# Shaping a nanobody against a fibronectin type III domain

The surface this nanobody covers is a patch of beta strands and adjoining loops on a fibronectin type III domain-containing protein from Nocardioides. It offers aromatic rings, valines and exposed backbone, with charged side chains among them.

Target sequence: MNSLKKAALGAGVTLMAAGGSLFAVPAAHAAPAPVGSVVANRTEPGVCTVRWTYGPTDVFFDLKETDLYTGEVRNAVYAGTVRRAVFTFRNGTHRFRYAVRVSKGGEVSTWKSDICEKA

Starting nanobody: QVQLVESGGGLVQPGGSLRLSCVDSRSISSIVQANWYRQAPGKERELVAALASGGRTRYADSVKGRFTISRDNAKNTVYLQMRDLKPEDTAVYYCNLITRDDTRPGPWGQGTQVTVSS

Co-folded model of the target and the binder:
């Protein structure tokens, strides 16, 4: 549990008083909005191209690939200017789910996902 | 293809420091992001630090305040400065770059081993 002794002035600051002393509790940061959409397409044998929509660029994106046959997971992180990721794999008959969420300031959005299929 | 060489790993006592280096021999100018990942035996590869070309950084919660990612453009080198190392930091560390034209999360090189033990 982090200290509740210091104030951060700006949006989200909450002030508390106890026993004649003033303690400022840092306000919780709001989670970023989730990505608008995620589309995953099998663009070649053994290749999935994942695209997502988002406005702001001052974020990071987490990507999670799940092999739906084995349950195995691969994770990747992309800068907030990136809107496309390419994943290659050897198991061409397996189906893969790609999920994307937004990360900003230690907070994360909910995931949005799509299953990689021929377009 | 981006080709990267990691170095700077080794054996260190708890509380110690190491600086990992990742050299981009091709001097690629379209880089949008540099990353350090790590993988301990039996665990998934996890992001340790990311540096976007605009200077924004992200760190895993377990390393915040102890690790610093940076880039020296003159040397085409990405660094991971690790301080206050703990046994749970023991892993193989990998770097990678993301460019405008290649957003694949690999390929992964050999990495550099970091071992933190007394």
């Amino acid at each position: 549990m982090n200290s509740l002794k210091k104030a951060a002035l700006g949006a989200g600051v909450t002030l508390m008083a106890a026993g004649g002393s003033l303690f400022a509790v840092p306000a919780a940061h709001a989670a970023p909005a989730p990505v608008g959409s995620v589309v995953a397409n099998r663009t070649e044998p053994g290749v999935c191209t994942v695209r997502w929509t988002y406005g702001p660029t001052d974020v990071f994106f987490d990507l999670k690939e799940t092999d739906l046959y084995t349950g195995e997971v691969r994770n990747a992180v992309y800068a907030g200017t990136v809107r496309r990721a390419v994943f290659t794999f050897r198991n061409g008959t397996h189906r893969f789910r790609y999920a994307v969420r937004v990360s900003k300031g230690g907070e994360v959005s909910t995931w949005k996902s799509d299953i990689c299929e021929k377009a | 293809q981006v080709q990267l060489v990691e170095s700077g790993g080794g054996l260190v006592q708890p509380g110690g420091s190491l600086r990992l280096s990742c050299v981009d021999s091709r001097s690629i100018s379209s880089i949008v992001q540099a990353n350090w990942y790590r993988q301990a035996p039996g665990k998934e590869r996890e992001l340790v630090a990311a540096l976007a070309s605009g200077g924004r950084t992200r760190y895993a919660d377990s390393v915040k305040g102890r690790f610093t990612i940076s880039r020296d453009n003159a040397k085409n080198t990405v660094y991971l400065q690790m301080r206050d190392l703990k046994p749970e930091d023991t892993a193989v560390y990998y770097c990678n770059l993301i460019t405008r034209d290649d957003t694949r999360p690999g390929p992964w090189g050999q990495g550099t081993q970091v071992t933190v033990s007394s």

Numbering runs sequentially along each chain and follows no antibody scheme. At the start, the binder's CDR2 gathers around target F60, CDR1 and the framework meet target V77 to A79, and CDR3 reaches target Y78, R84, V86 and F87. All structures and outcomes here are computed, with no experiment behind them. Each design makes one replacement in the working design, the best so far, and is compared with it.

1. N35A shortens a CDR1 asparagine that only grazes target V77. The replacement is predicted to improve binding and enters the working design. Alanine makes no lasting contact with the target, so the contacts do not explain the gain, though removing a polar group beside a hydrophobic patch may help.

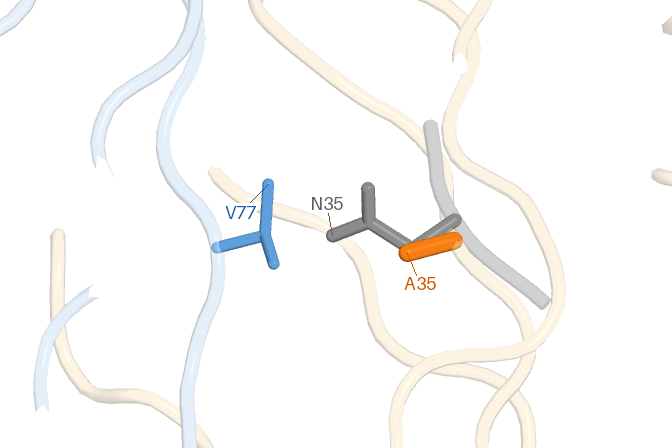
N35A near target V77, with the old side chain in gray, the new one in orange and target residues in blue. Dashes in these pictures mark polar contacts in a single prediction; the description keeps to bonds found in a majority of the models.

2. R58K changes a CDR2 arginine that rests on target F60, forms a salt bridge with target D62, hydrogen bonds to target S103 and lies near target R101. This design is expected to enhance affinity, and it is carried forward. Lysine keeps the favorable contacts without the close approach to R101, which probably eases repulsion between positive charges.

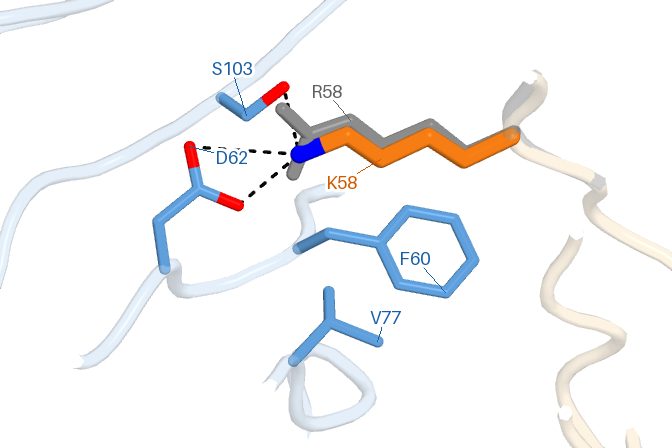
R58K with target F60, D62, V77 and S103.

3. In CDR3, R104Y replaces an arginine lying against target V86. It is predicted to destabilize the complex severely, so arginine stays. Tyrosine only skims target A85 and V86, and binder T103 loses its backbone hydrogen bond to target Y78. The rigid ring may push the loop out of position.

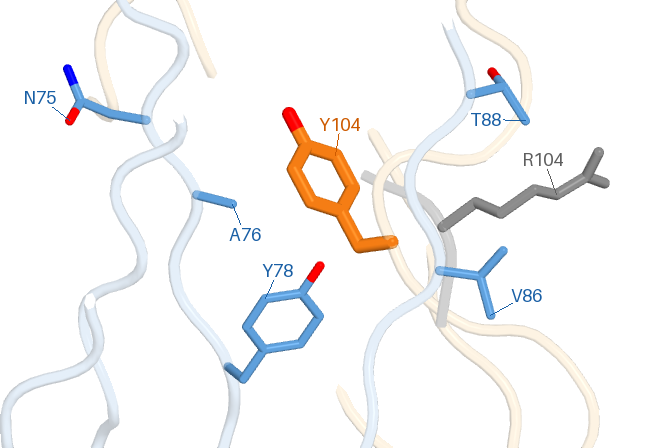
R104Y with target N75, A76, Y78, V86 and T88.

4. D101R reverses the charge of a CDR3 residue in faint contact with target R84. Predicted binding is essentially unchanged, and the working design keeps aspartate. The new arginine is just as loosely associated with R84, which suggests that charge matters little at this position.

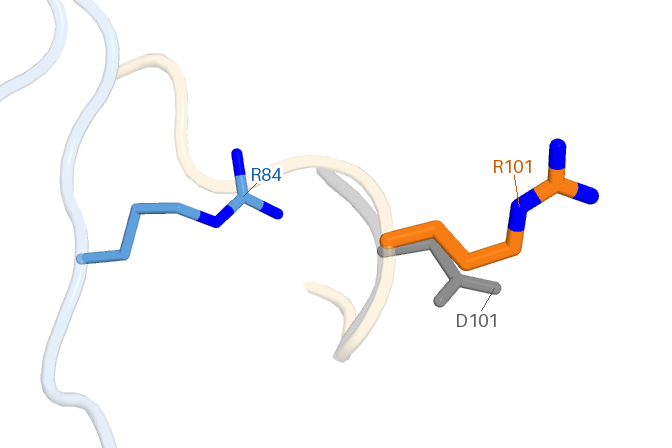
D101R beside target R84.

5. A50V enlarges a CDR2 alanine that sits against target F60. The design is predicted to impair binding sharply and is set aside. Valine touches target V77 as well as F60, but its branched side chain probably crowds a space suited to a methyl group. More contact need not mean a better fit.

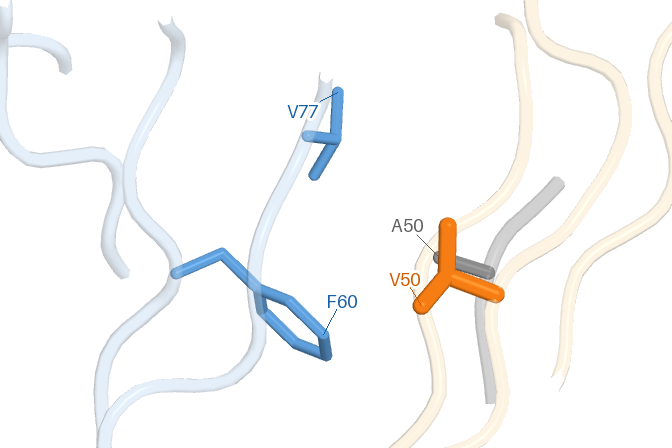
A50V with target F60 and V77.

6. T57N swaps a CDR2 threonine that brushes target F60 for asparagine. This is expected to reduce affinity greatly, and threonine remains. Asparagine has the same marginal contact, leaving the loss unexplained by the interface. One possibility is that threonine's beta-branched shape supports the local backbone.

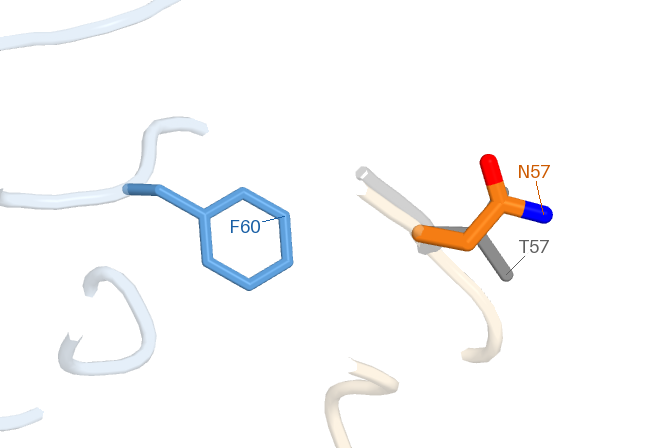
T57N beside target F60.

7. P105Y puts tyrosine in place of a CDR3 proline that leans on target F87. Predicted to stabilize the complex, it joins the working design. Tyrosine lies along target R74, N75, A76 and F87 and hydrogen bonds to the N75 backbone, while its own backbone bonds to target Y78 and the backbone of target V86. Binder T103 also gains contact with target V82 and a backbone pairing with V86. Proline lacks an amide hydrogen and restricts the chain, so its removal may let CDR3 align with the target strand.

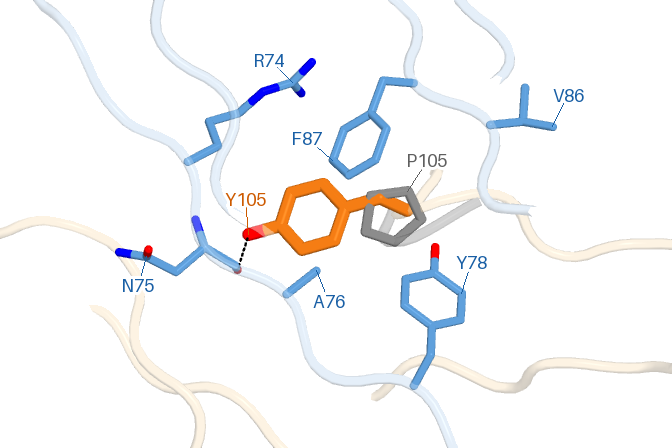
P105Y with target R74, N75, A76, Y78, V86 and F87.

8. R104Q removes the charge from the CDR3 residue resting on target V86. Affinity is expected to hold steady, and the replacement is not adopted. Glutamine preserves the V86 contact. Read alongside R104Y, this suggests that a flexible side chain matters more here than a positive charge.

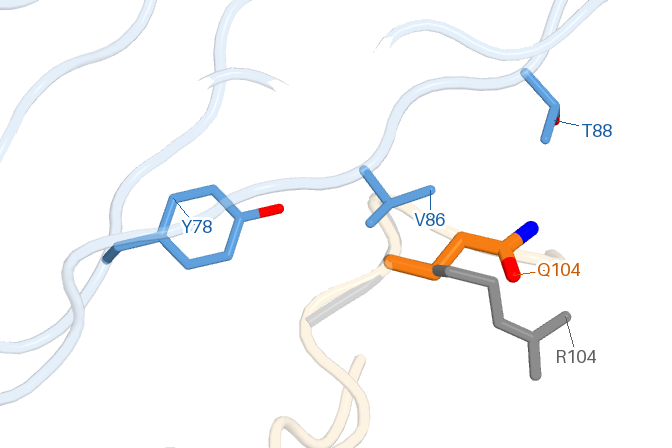
R104Q with target Y78, V86 and T88.

9. Q33W replaces a CDR1 glutamine that hydrogen bonds to the backbone of target V77 and A79 and nestles against target Y78 and A79. The design is predicted to diminish binding drastically, so glutamine is retained. Tryptophan touches the same residues but loses the hydrogen bonds. Its bulk apparently cannot substitute for an amide that satisfies the target's exposed backbone.

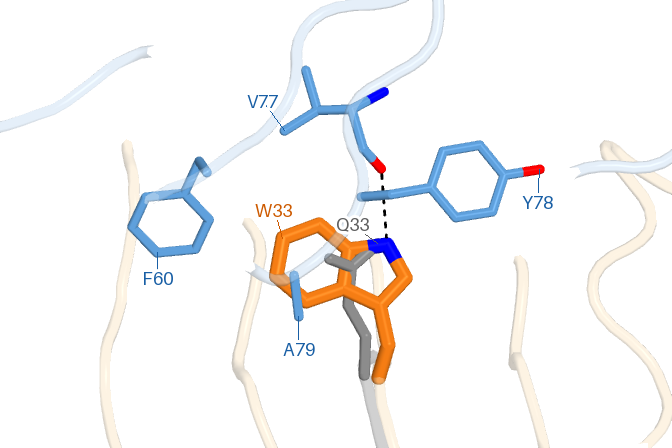
Q33W with target F60, V77, Y78 and A79.

10. T103D alters a CDR3 threonine that contacts target V82, hydrogen bonds to the backbone of target R84, and uses its own backbone to bond with target Y78 and V86. It is predicted to impair binding and is dropped. Aspartate lies against R84 and forms a salt bridge with it, but threonine's hydrogen bonds and V82 contact disappear, as does the backbone bond from binder Y105 to target Y78. The new charge pair may draw the loop away from its strand pairing.

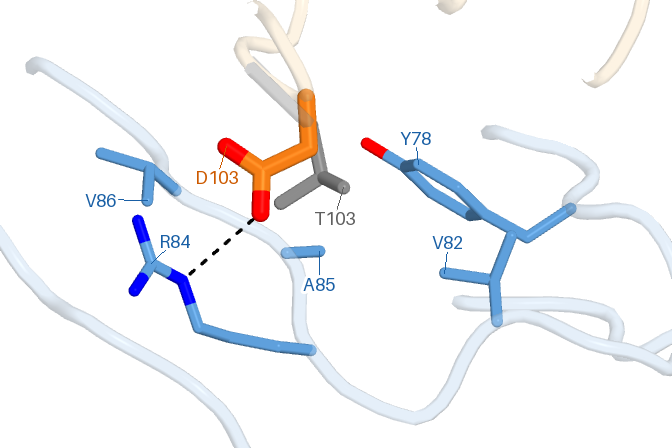
T103D with target Y78, V82, R84, A85 and V86.

11. R56L exchanges a CDR2 arginine lying across target D58 and F60 for leucine. The predicted stability of the complex is about the same, and the working design stands. Leucine keeps those contacts and adds target V59, so a hydrocarbon side chain seems able to do arginine's job here.

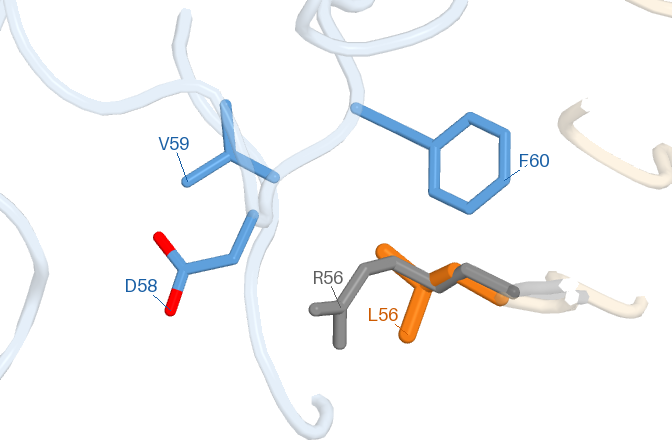
R56L with target D58, V59 and F60.

12. T57I places isoleucine at the CDR2 position where threonine lightly meets target F60. No clear change in affinity is expected, so threonine stays. The contact remains slight. Isoleucine shares threonine's beta branching and asparagine does not, which fits the idea that this residue supports the binder's own structure.

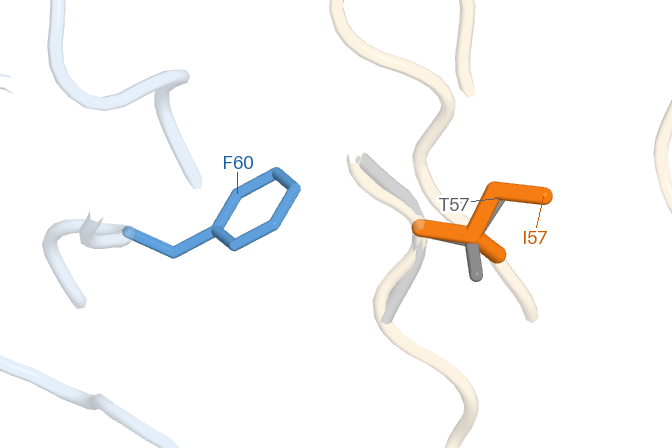
T57I beside target F60.

13. Y105E replaces the CDR3 tyrosine that spans target R74 to A76 and F87 and hydrogen bonds with target N75, Y78 and V86. Binding is predicted to stay level, and tyrosine is kept. Glutamate still touches R74 and F87 and retains the backbone bonds to Y78 and V86. It gives up the N75 and A76 contacts but forms a salt bridge with R74, while binder E44 gains a hydrogen bond to target N75. The shared backbone bonds may be the main advantage over proline, although the new polar contacts could also compensate for the ring.

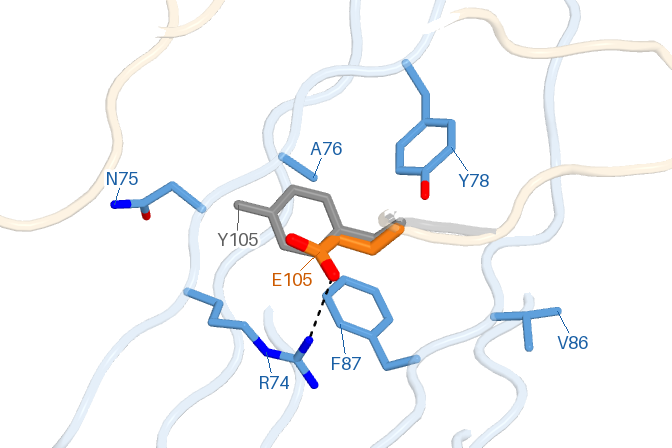
Y105E with target R74, N75, A76, Y78, V86 and F87.

14. A52Y introduces an aromatic ring where a CDR2 alanine meets target F60. It is predicted to destabilize the complex strongly and goes no further. Tyrosine reaches target A79 and T81 in addition to F60. As with A50V, the likely problem is too much bulk for CDR2 to settle around F60.

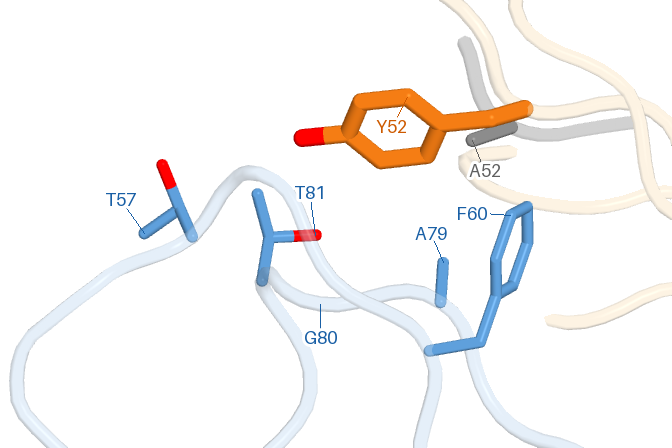
A52Y with target T57, F60, A79, G80 and T81.

15. R56S trims the CDR2 arginine that contacts target D58 and F60. The prediction is for similar binding, which leaves arginine in the working design. Serine touches only F60. With leucine also tolerated, neither the positive charge nor the D58 contact appears essential.

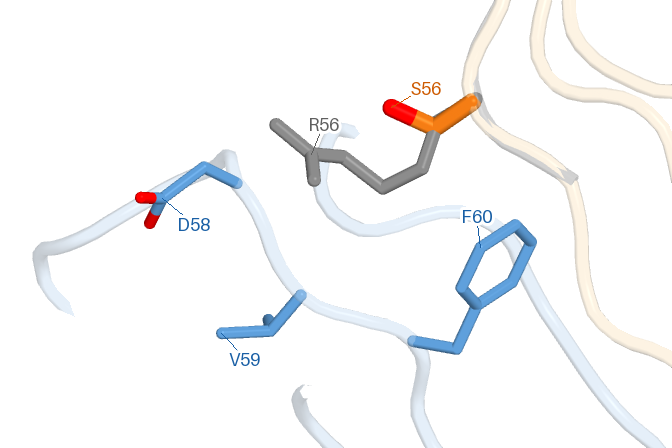
R56S with target D58, V59 and F60.

16. R100H changes a CDR3 arginine that scarcely reaches target R84. Expected affinity hardly moves, and the replacement is left out. Histidine is equally peripheral, so there is probably little interaction to gain or lose.

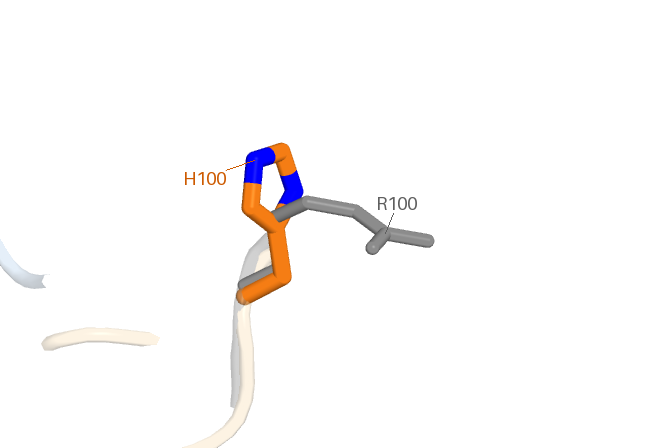
R100H, with no target residue near enough to be drawn.

17. D101Y substitutes tyrosine for the CDR3 aspartate at the fringe of target R84. The complex is predicted to be about as stable as before, and aspartate remains. Tyrosine also makes only glancing contact. Acidic, basic and aromatic side chains fare alike here, suggesting that the position contributes little to the interface.

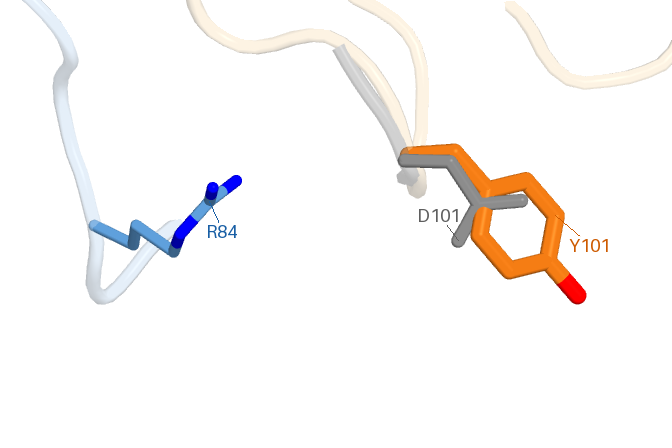
D101Y beside target R84.

The best design overall carries N35A, R58K and P105Y. It is predicted to boost binding greatly over the starting nanobody, and its interface is modelled with confidence.

Final nanobody: QVQLVESGGGLVQPGGSLRLSCVDSRSISSIVQAAWYRQAPGKERELVAALASGGRTKYADSVKGRFTISRDNAKNTVYLQMRDLKPEDTAVYYCNLITRDDTRYGPWGQGTQVTVSS

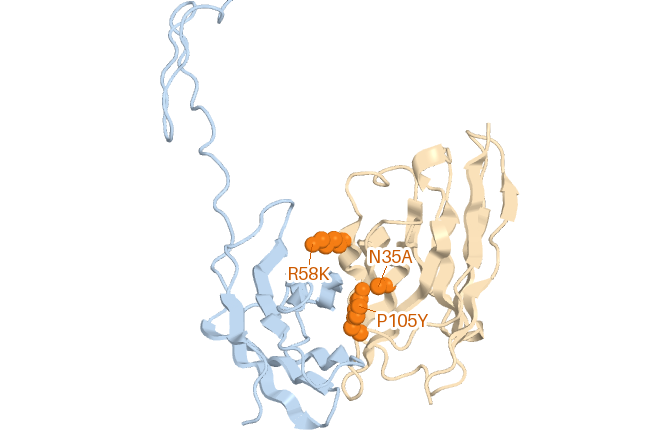
The final complex, with the target in pale blue, the binder in pale orange and side chains that differ from the start as orange spheres.

The predictions favor a binder that hydrogen bonds to this target's exposed backbone. Binder Q33 and Y37 serve the stretch from target V77 to A79, with hydrophobic support from binder L47 and I98, although only Q33 is tested among these. In CDR3, the preference is for threonine at 103, a flexible arginine or glutamine at 104, and a residue at 105 whose backbone can pair with target V86, such as tyrosine or glutamate.

Around target F60 and V77, the predictions favor small side chains, with alanine at binder positions 35, 50 and 52. Binder position 57 does best with a beta-branched residue, and 58 with a lysine that pairs with target D62. Binder positions 56, 100 and 101 tolerate the replacements tried. The binder changes to avoid are added bulk at 50 or 52, large rings at 33 or 104, asparagine at 57, and a salt bridge at 103 that comes at the cost of backbone hydrogen bonds.